Side-chain replacements in an antibody Fv against a MazG domain protein

The target was the NTP pyrophosphohydrolase MazG putative catalytic core domain-containing protein from Bacilli.

Target sequence: MEQLLQKIKALSEKEKKTLEQMVLKLTEEVGETSQAMLSYRQASGSEYKKLDLSDVKEECVDVILVALALFYKLSEDDNELQDVLSKKVDKWISVMT

Starting Fv, with VH and VL each numbered sequentially: VH: QVQLQESGPGLVKPSETLSLTCTVSGFSASKADIHWVRQAPGKGLEWLGVIKSNGNTNYNTPFTSRLTISVDTSKNQFSLKLSSVTAADTAVYYCARQYNYRLAHWGQGTLVTVSS VL: EIVLTQSPDFQSVTPKEKVTITCRASQSIDILLHWYQQKPDQSPKLLIKHADLLESGIPSRFSGSGSGTDFTLTINSLEAEDAATYYCQQYINGRMTFGQGTKLEIK

All structures and binding effects described here were predicted by computation, and none was measured.

Trial 1. VH K31→Q, in CDR-H1, left computed binding about where it was. The lysine had only grazed target D77 and N79, and the glutamine grazed D77 alone. Although near an acidic loop, the positive charge had formed no salt bridge, which probably explains why it was dispensable. The starting design remained the current lead.

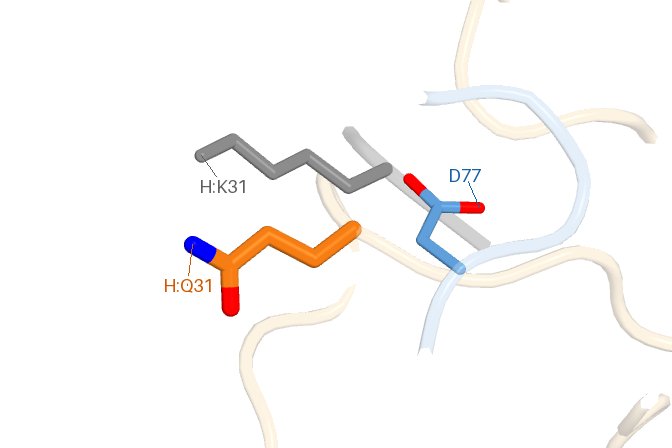
VH K31→Q beside target D77, with the old side chain in gray, the new one in orange and target residues in blue. Dashes in these pictures mark polar contacts in a single prediction; only those that persist from model to model count as bonds in the text.

Trial 2. VL L32→F, in CDR-L1, came out level in the prediction. Both side chains lay against Q6 and K7 on the target helix. Nearby, VL L53 gained packing with target K14, while VL H50 lost its packing with target E13 and VL I92 with target Q3. The ring seemed to redistribute contact without adding much, and leucine stayed.

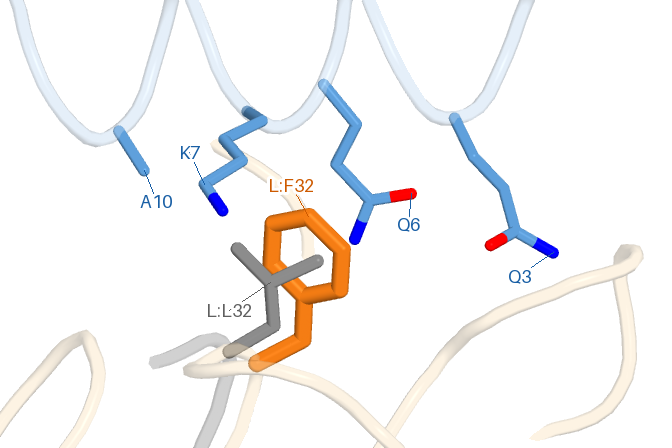
VL L32→F with target Q3, Q6, K7 and A10.

Trial 3. VH Y99→T, in CDR-H3, performed much like the current lead in silico. Threonine rested against target E76 as tyrosine had, so that contact did not need an aromatic ring. VH R97 gained salt bridges to target E76 and D77, but these brought no net benefit, and the replacement was not kept.

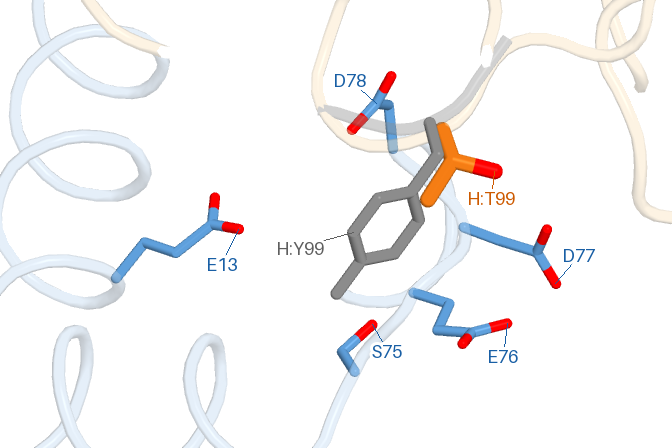
VH Y99→T with target E13 and the S75 to D78 loop.

Trial 4. VL D30→Q, in CDR-L1, was neither favored nor disfavored by the calculation. The aspartate's salt bridge to target K7 became a neutral hydrogen bond, and the position still packed against that lysine, although VL L32 no longer did. A polar partner for target K7 appeared to suffice, charged or not. Aspartate was retained.

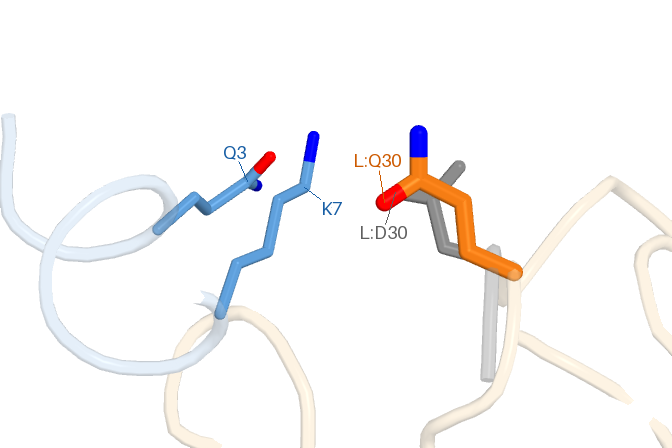
VL D30→Q beside target Q3 and K7.

Trial 5. VH Y99→R made no appreciable difference to computed binding. Arginine kept the packing against target E76 and added a hydrogen bond to its backbone, while the neighboring VH N100 switched its hydrogen bond from target E13 to K9. A positive side chain might seem suited to this acidic loop, but it formed no salt bridge there, and the current lead was unchanged.

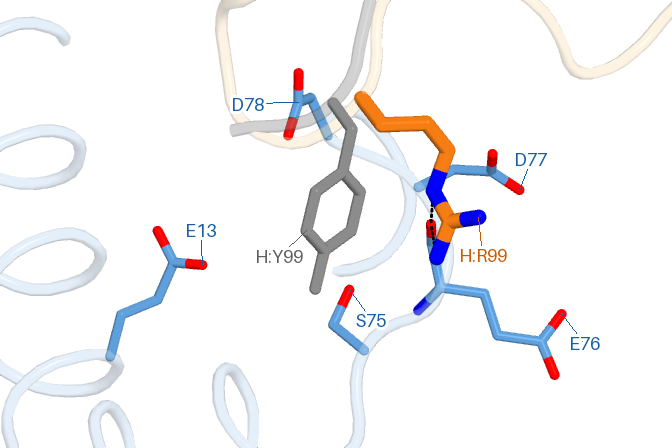
VH Y99→R with target E13, S75, E76, D77 and D78.

Trial 6. VH Y99→G outperformed the current lead in silico. Glycine gave up the tyrosine's packing and only brushed target E76 and D78. VH N100 now packed against target E76 and made a backbone-to-backbone hydrogen bond with it. Its hydrogen bond also moved from target E13 to K9, but that had happened with arginine to no advantage. The likelier explanation is that glycine, being small and flexible, let the two backbones meet as tyrosine, threonine and arginine had not. This design became the current lead.

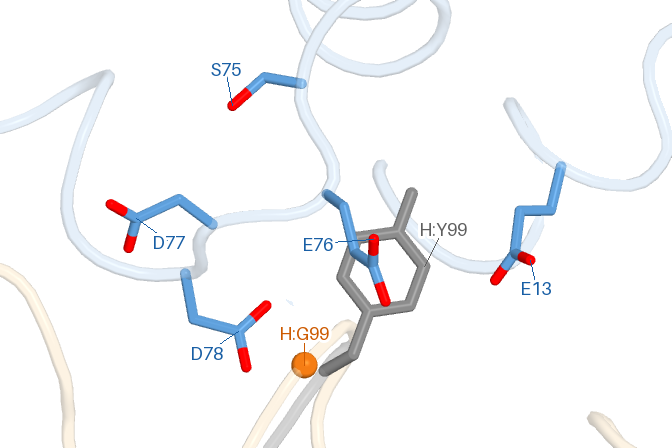
VH Y99→G with target E13 and loop residues S75 to D78.

Trial 7. With VL I92→Y, in CDR-L3, computed binding held steady. Tyrosine leaned on target Q3 just as isoleucine had, and no other contact changed. The larger ring and its hydroxyl found no additional partner on the target, so isoleucine stayed.

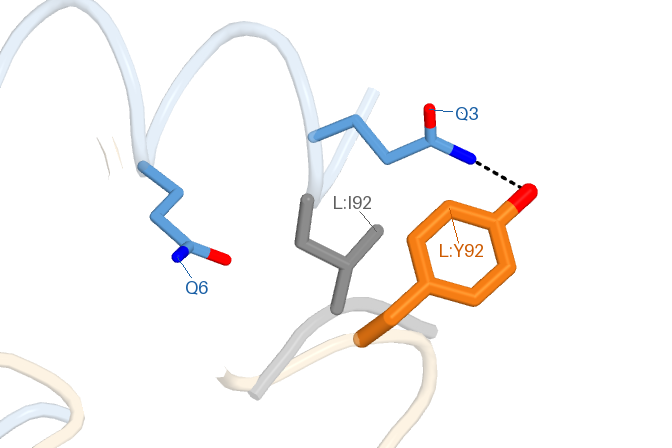
VL I92→Y near target Q3 and Q6.

Trial 8. VH Q98→R, in CDR-H3, came out far behind in the prediction. The glutamine's hydrogen bond to target D78 became a salt bridge, which in isolation looks attractive. However, VH N100 lost both its backbone hydrogen bond and its packing with target E76, and VL I31 lost its packing with target K14. Accommodating the longer side chain probably disturbed the fit of the loop by more than an ion pair could repay. Glutamine was kept.

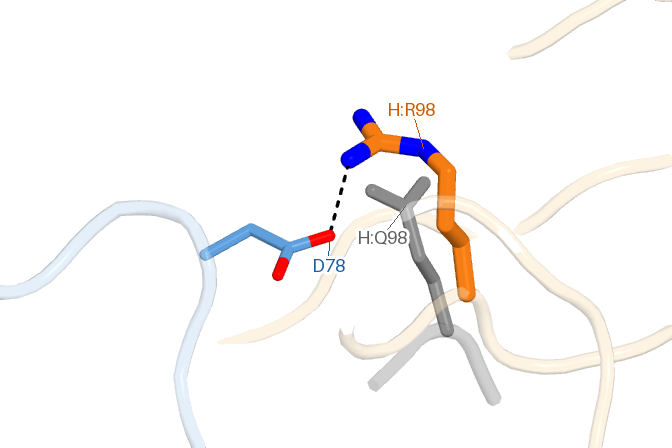
VH Q98→R beside target D78.

Trial 9. VH Y101→G, also in CDR-H3, sent computed binding sharply down. The tyrosine had packed against target Q6, K9 and D78, spanning helix and loop, and its backbone had hydrogen-bonded to D78. Glycine kept only a glancing contact with that aspartate, and VH N100 lost its hold on target K9 and E76. The ring apparently both supplied contact surface and steadied its neighbor. The replacement was dropped.

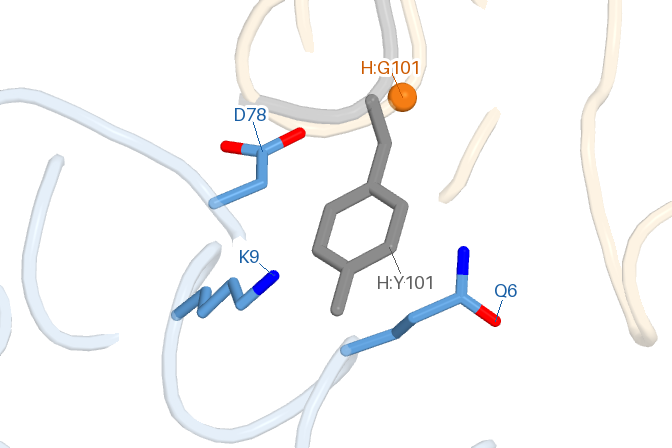
VH Y101→G with target Q6, K9 and D78.

Trial 10. VL I31→Y, in CDR-L1, roughly matched the current lead in silico. Isoleucine had packed only against target K14, whereas tyrosine also covered A10 and L11 and hydrogen-bonded to the backbone of K7. Meanwhile VL D30 and L32 lost packing with target K7, and VL I92 with target Q3. The gains and losses may have canceled, and isoleucine remained.

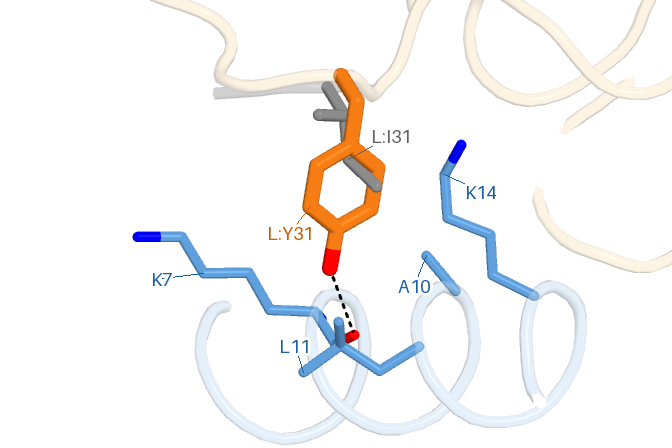
VL I31→Y with target K7, A10, L11 and K14.

Trial 11. VH N100→K, in CDR-H3, was disfavored by the calculation. Lysine lay against target K9, E13 and E76 and kept the backbone hydrogen bond to D78, but the asparagine's bonds to target K9 and to the E76 backbone were gone. It formed no salt bridge with either glutamate, and a new one between VH R97 and target D77 did not compensate. A short neutral amide seemed better suited to this patch of mixed charge, and it was retained.

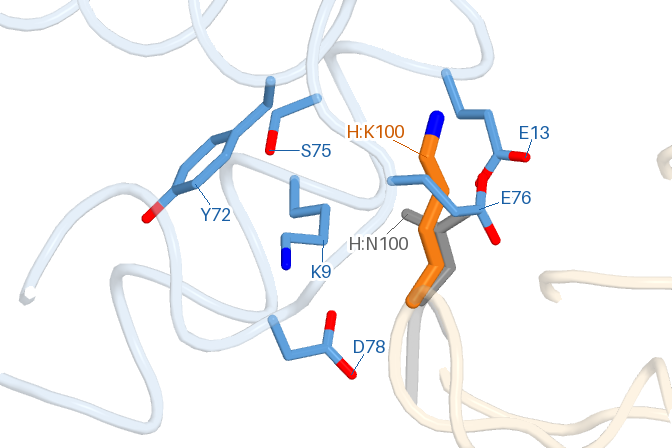
VH N100→K among target K9, E13, Y72, S75, E76 and D78.

Trial 12. VL Y91→R, in CDR-L3, underperformed by a wide margin in silico. The backbone hydrogen bond to target Q6 survived, and arginine added a salt bridge to target E2, so the contacts do not explain the result. One possibility is that the tyrosine supported the antibody's own loops, as aromatic residues near the junction of VH and VL often do. The current lead kept its tyrosine.

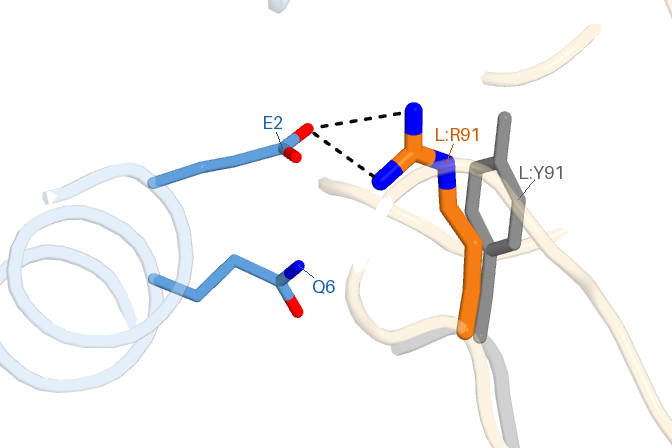
VL Y91→R with target E2 and Q6.

Trial 13. After VL H50→I, in CDR-L2, computed binding went up. Histidine had packed against target A10 and E13 and hydrogen-bonded to E13. Isoleucine lost that bond but extended the packing to target K14, while keeping the backbone hydrogen bond to it. The salt bridge from VL K49 to target E13 also disappeared, as did VL L32's packing with target K7. The alanine and the aliphatic stems of the glutamate and lysine probably offered a patch where nonpolar contact was worth more than the lost polar bonds. The replacement joined VH G99 in the current lead.

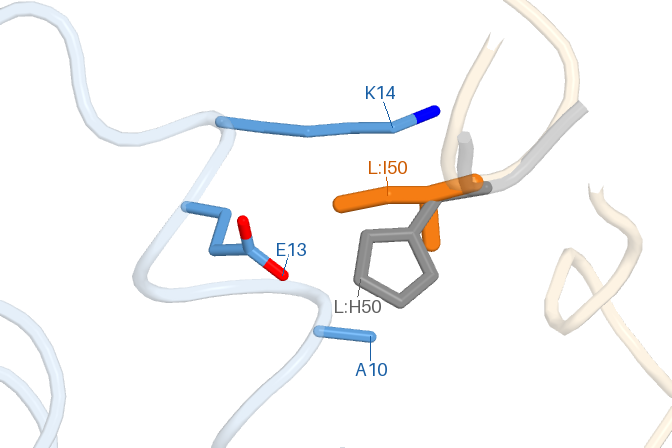
VL H50→I against target A10, E13 and K14.

Trial 14. VL I50→L finished about even in the prediction. Leucine reproduced the packing against target A10, E13 and K14 and the backbone hydrogen bond to K14, although VL D30 and L53 each lost some packing. This suggested that aliphatic character mattered more here than the position of the branch. Isoleucine was carried forward.

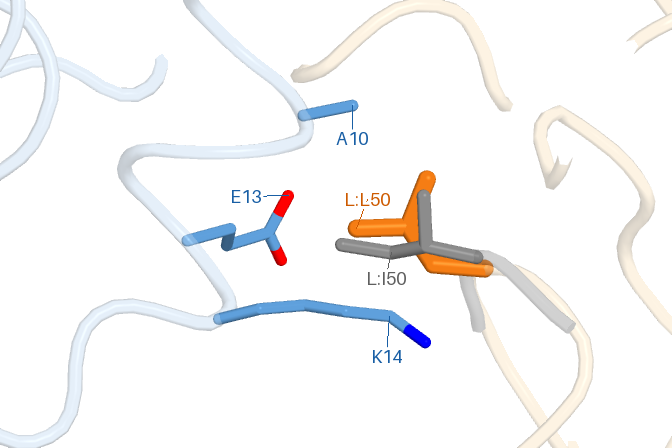
VL I50→L against target A10, E13 and K14.

Trial 15. VH Q98→D underperformed the current lead in silico. A hydrogen-bond partner for target D78 gave way to a carboxylate close to that residue's own negative charge. VH N100 again lost its backbone bond to target E76, and VH D33 lost its hydrogen bond to target N79, though the backbone of VH K31 gained one. Repulsion plausibly contributed, but arginine had fared poorly too, so the position seemed to need glutamine's particular fit. Glutamine stayed.

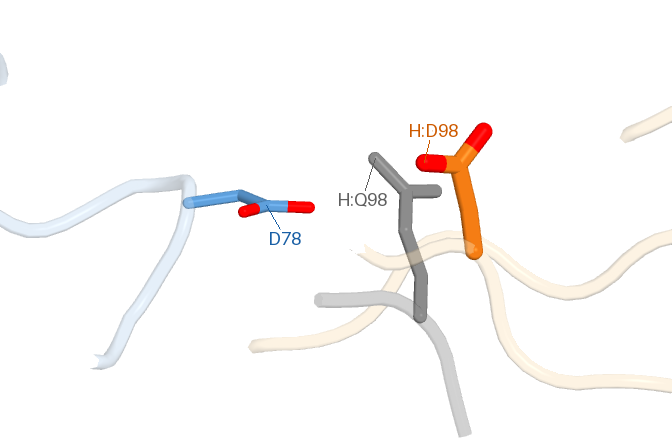
VH Q98→D beside target D78.

Trial 16. VH Y101→Q was strongly disfavored by the calculation. Unlike glycine, glutamine preserved the packing with target Q6 and the backbone hydrogen bond to D78. It still lost the packing with target K9 and D78, and VH N100 lost its backbone bond to target E76 along with packing against E13 and E76. Both replacements at this position thus pointed to a need for the broad ring, which was retained.

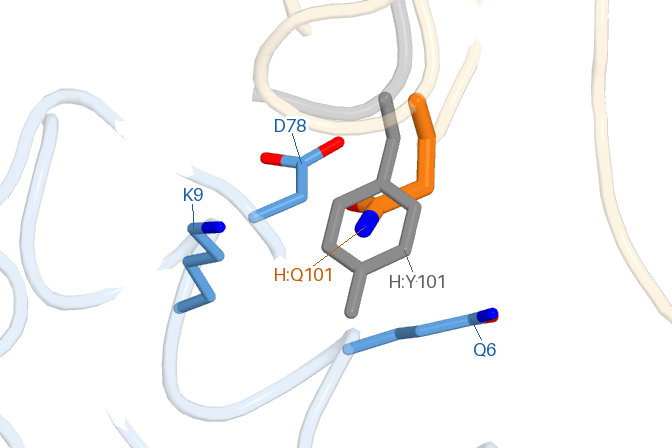
VH Y101→Q with target Q6, K9 and D78.

Trial 17. VL I92→L left computed binding essentially unchanged. Isoleucine had packed against target Q3, whereas leucine only skimmed Q3 and Q6. Taken with the neutral result for tyrosine, this suggested that the contact near the start of the helix contributed little. The current lead stood.

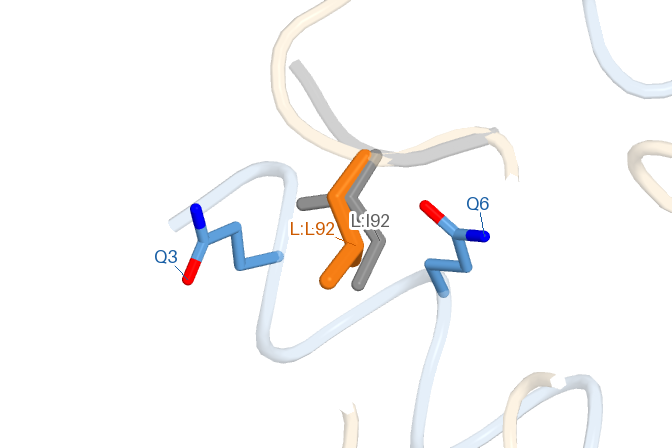
VL I92→L near target Q3 and Q6.

Trial 18. VL I31→F came out neither ahead nor behind in the prediction. Like tyrosine, phenylalanine extended the packing from target K14 to A10 and L11, this time with no losses elsewhere. Offsetting losses therefore could not account for both aromatic results, and extra coverage here seemed simply to be worth little. The replacement was not adopted.

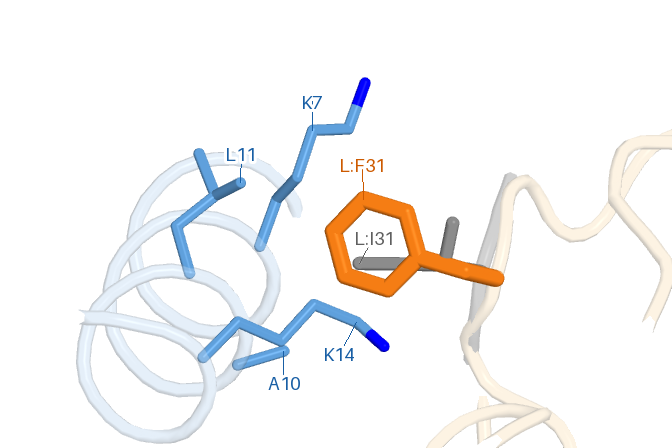
VL I31→F with target K7, A10, L11 and K14.

The best design overall carried VH Y99→G / VL H50→I. It came out far ahead of the starting Fv in the prediction, and its interface was modeled with moderate confidence.

Final sequence: VH: QVQLQESGPGLVKPSETLSLTCTVSGFSASKADIHWVRQAPGKGLEWLGVIKSNGNTNYNTPFTSRLTISVDTSKNQFSLKLSSVTAADTAVYYCARQGNYRLAHWGQGTLVTVSS VL: EIVLTQSPDFQSVTPKEKVTITCRASQSIDILLHWYQQKPDQSPKLLIKIADLLESGIPSRFSGSGSGTDFTLTINSLEAEDAATYYCQQYINGRMTFGQGTKLEIK

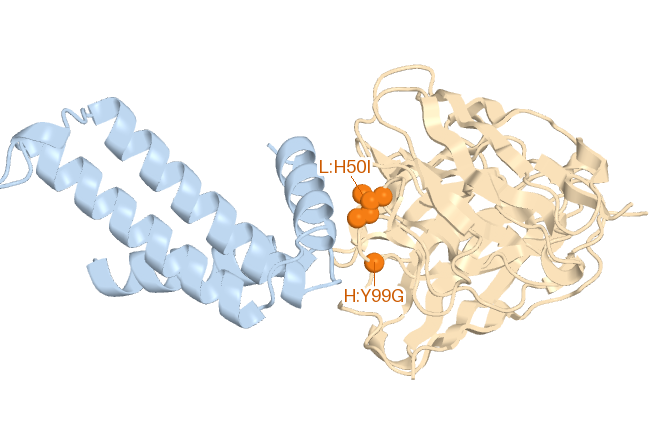
The whole final complex, with the target in pale blue, the binder in pale orange and the replacements VH Y99→G / VL H50→I as orange spheres.

Against this target, the predictions favor a binder that fits CDR-H3 closely to the acidic loop and lays VL along the neighboring helix. In CDR-H3 they favor a neutral glutamine at VH 98 for target D78, glycine at VH 99, asparagine at VH 100 for target K9 and the E76 backbone, and tyrosine at VH 101 across target Q6, K9 and D78. In VL they favor isoleucine or leucine at position 50, against target A10, E13 and K14, and tyrosine over arginine at position 91. The modeled interface also included hydrogen bonds from VH D33 and S53 to target N79, and salt bridges from VH R102 to target E13 and VL D52 to target K14, but those binder positions were never varied.

VH 31 and VL 30, 31, 32 and 92 tolerated the replacements tried without predicted gain. The calculations argue against removing the ring at VH 101 and against the charged residues tried at VH 98, VH 100 and VL 91, even where a new salt bridge formed. Every replacement that broke the backbone hydrogen bond between VH 100 and target E76 lowered computed binding, so the predictions favor keeping that close approach intact.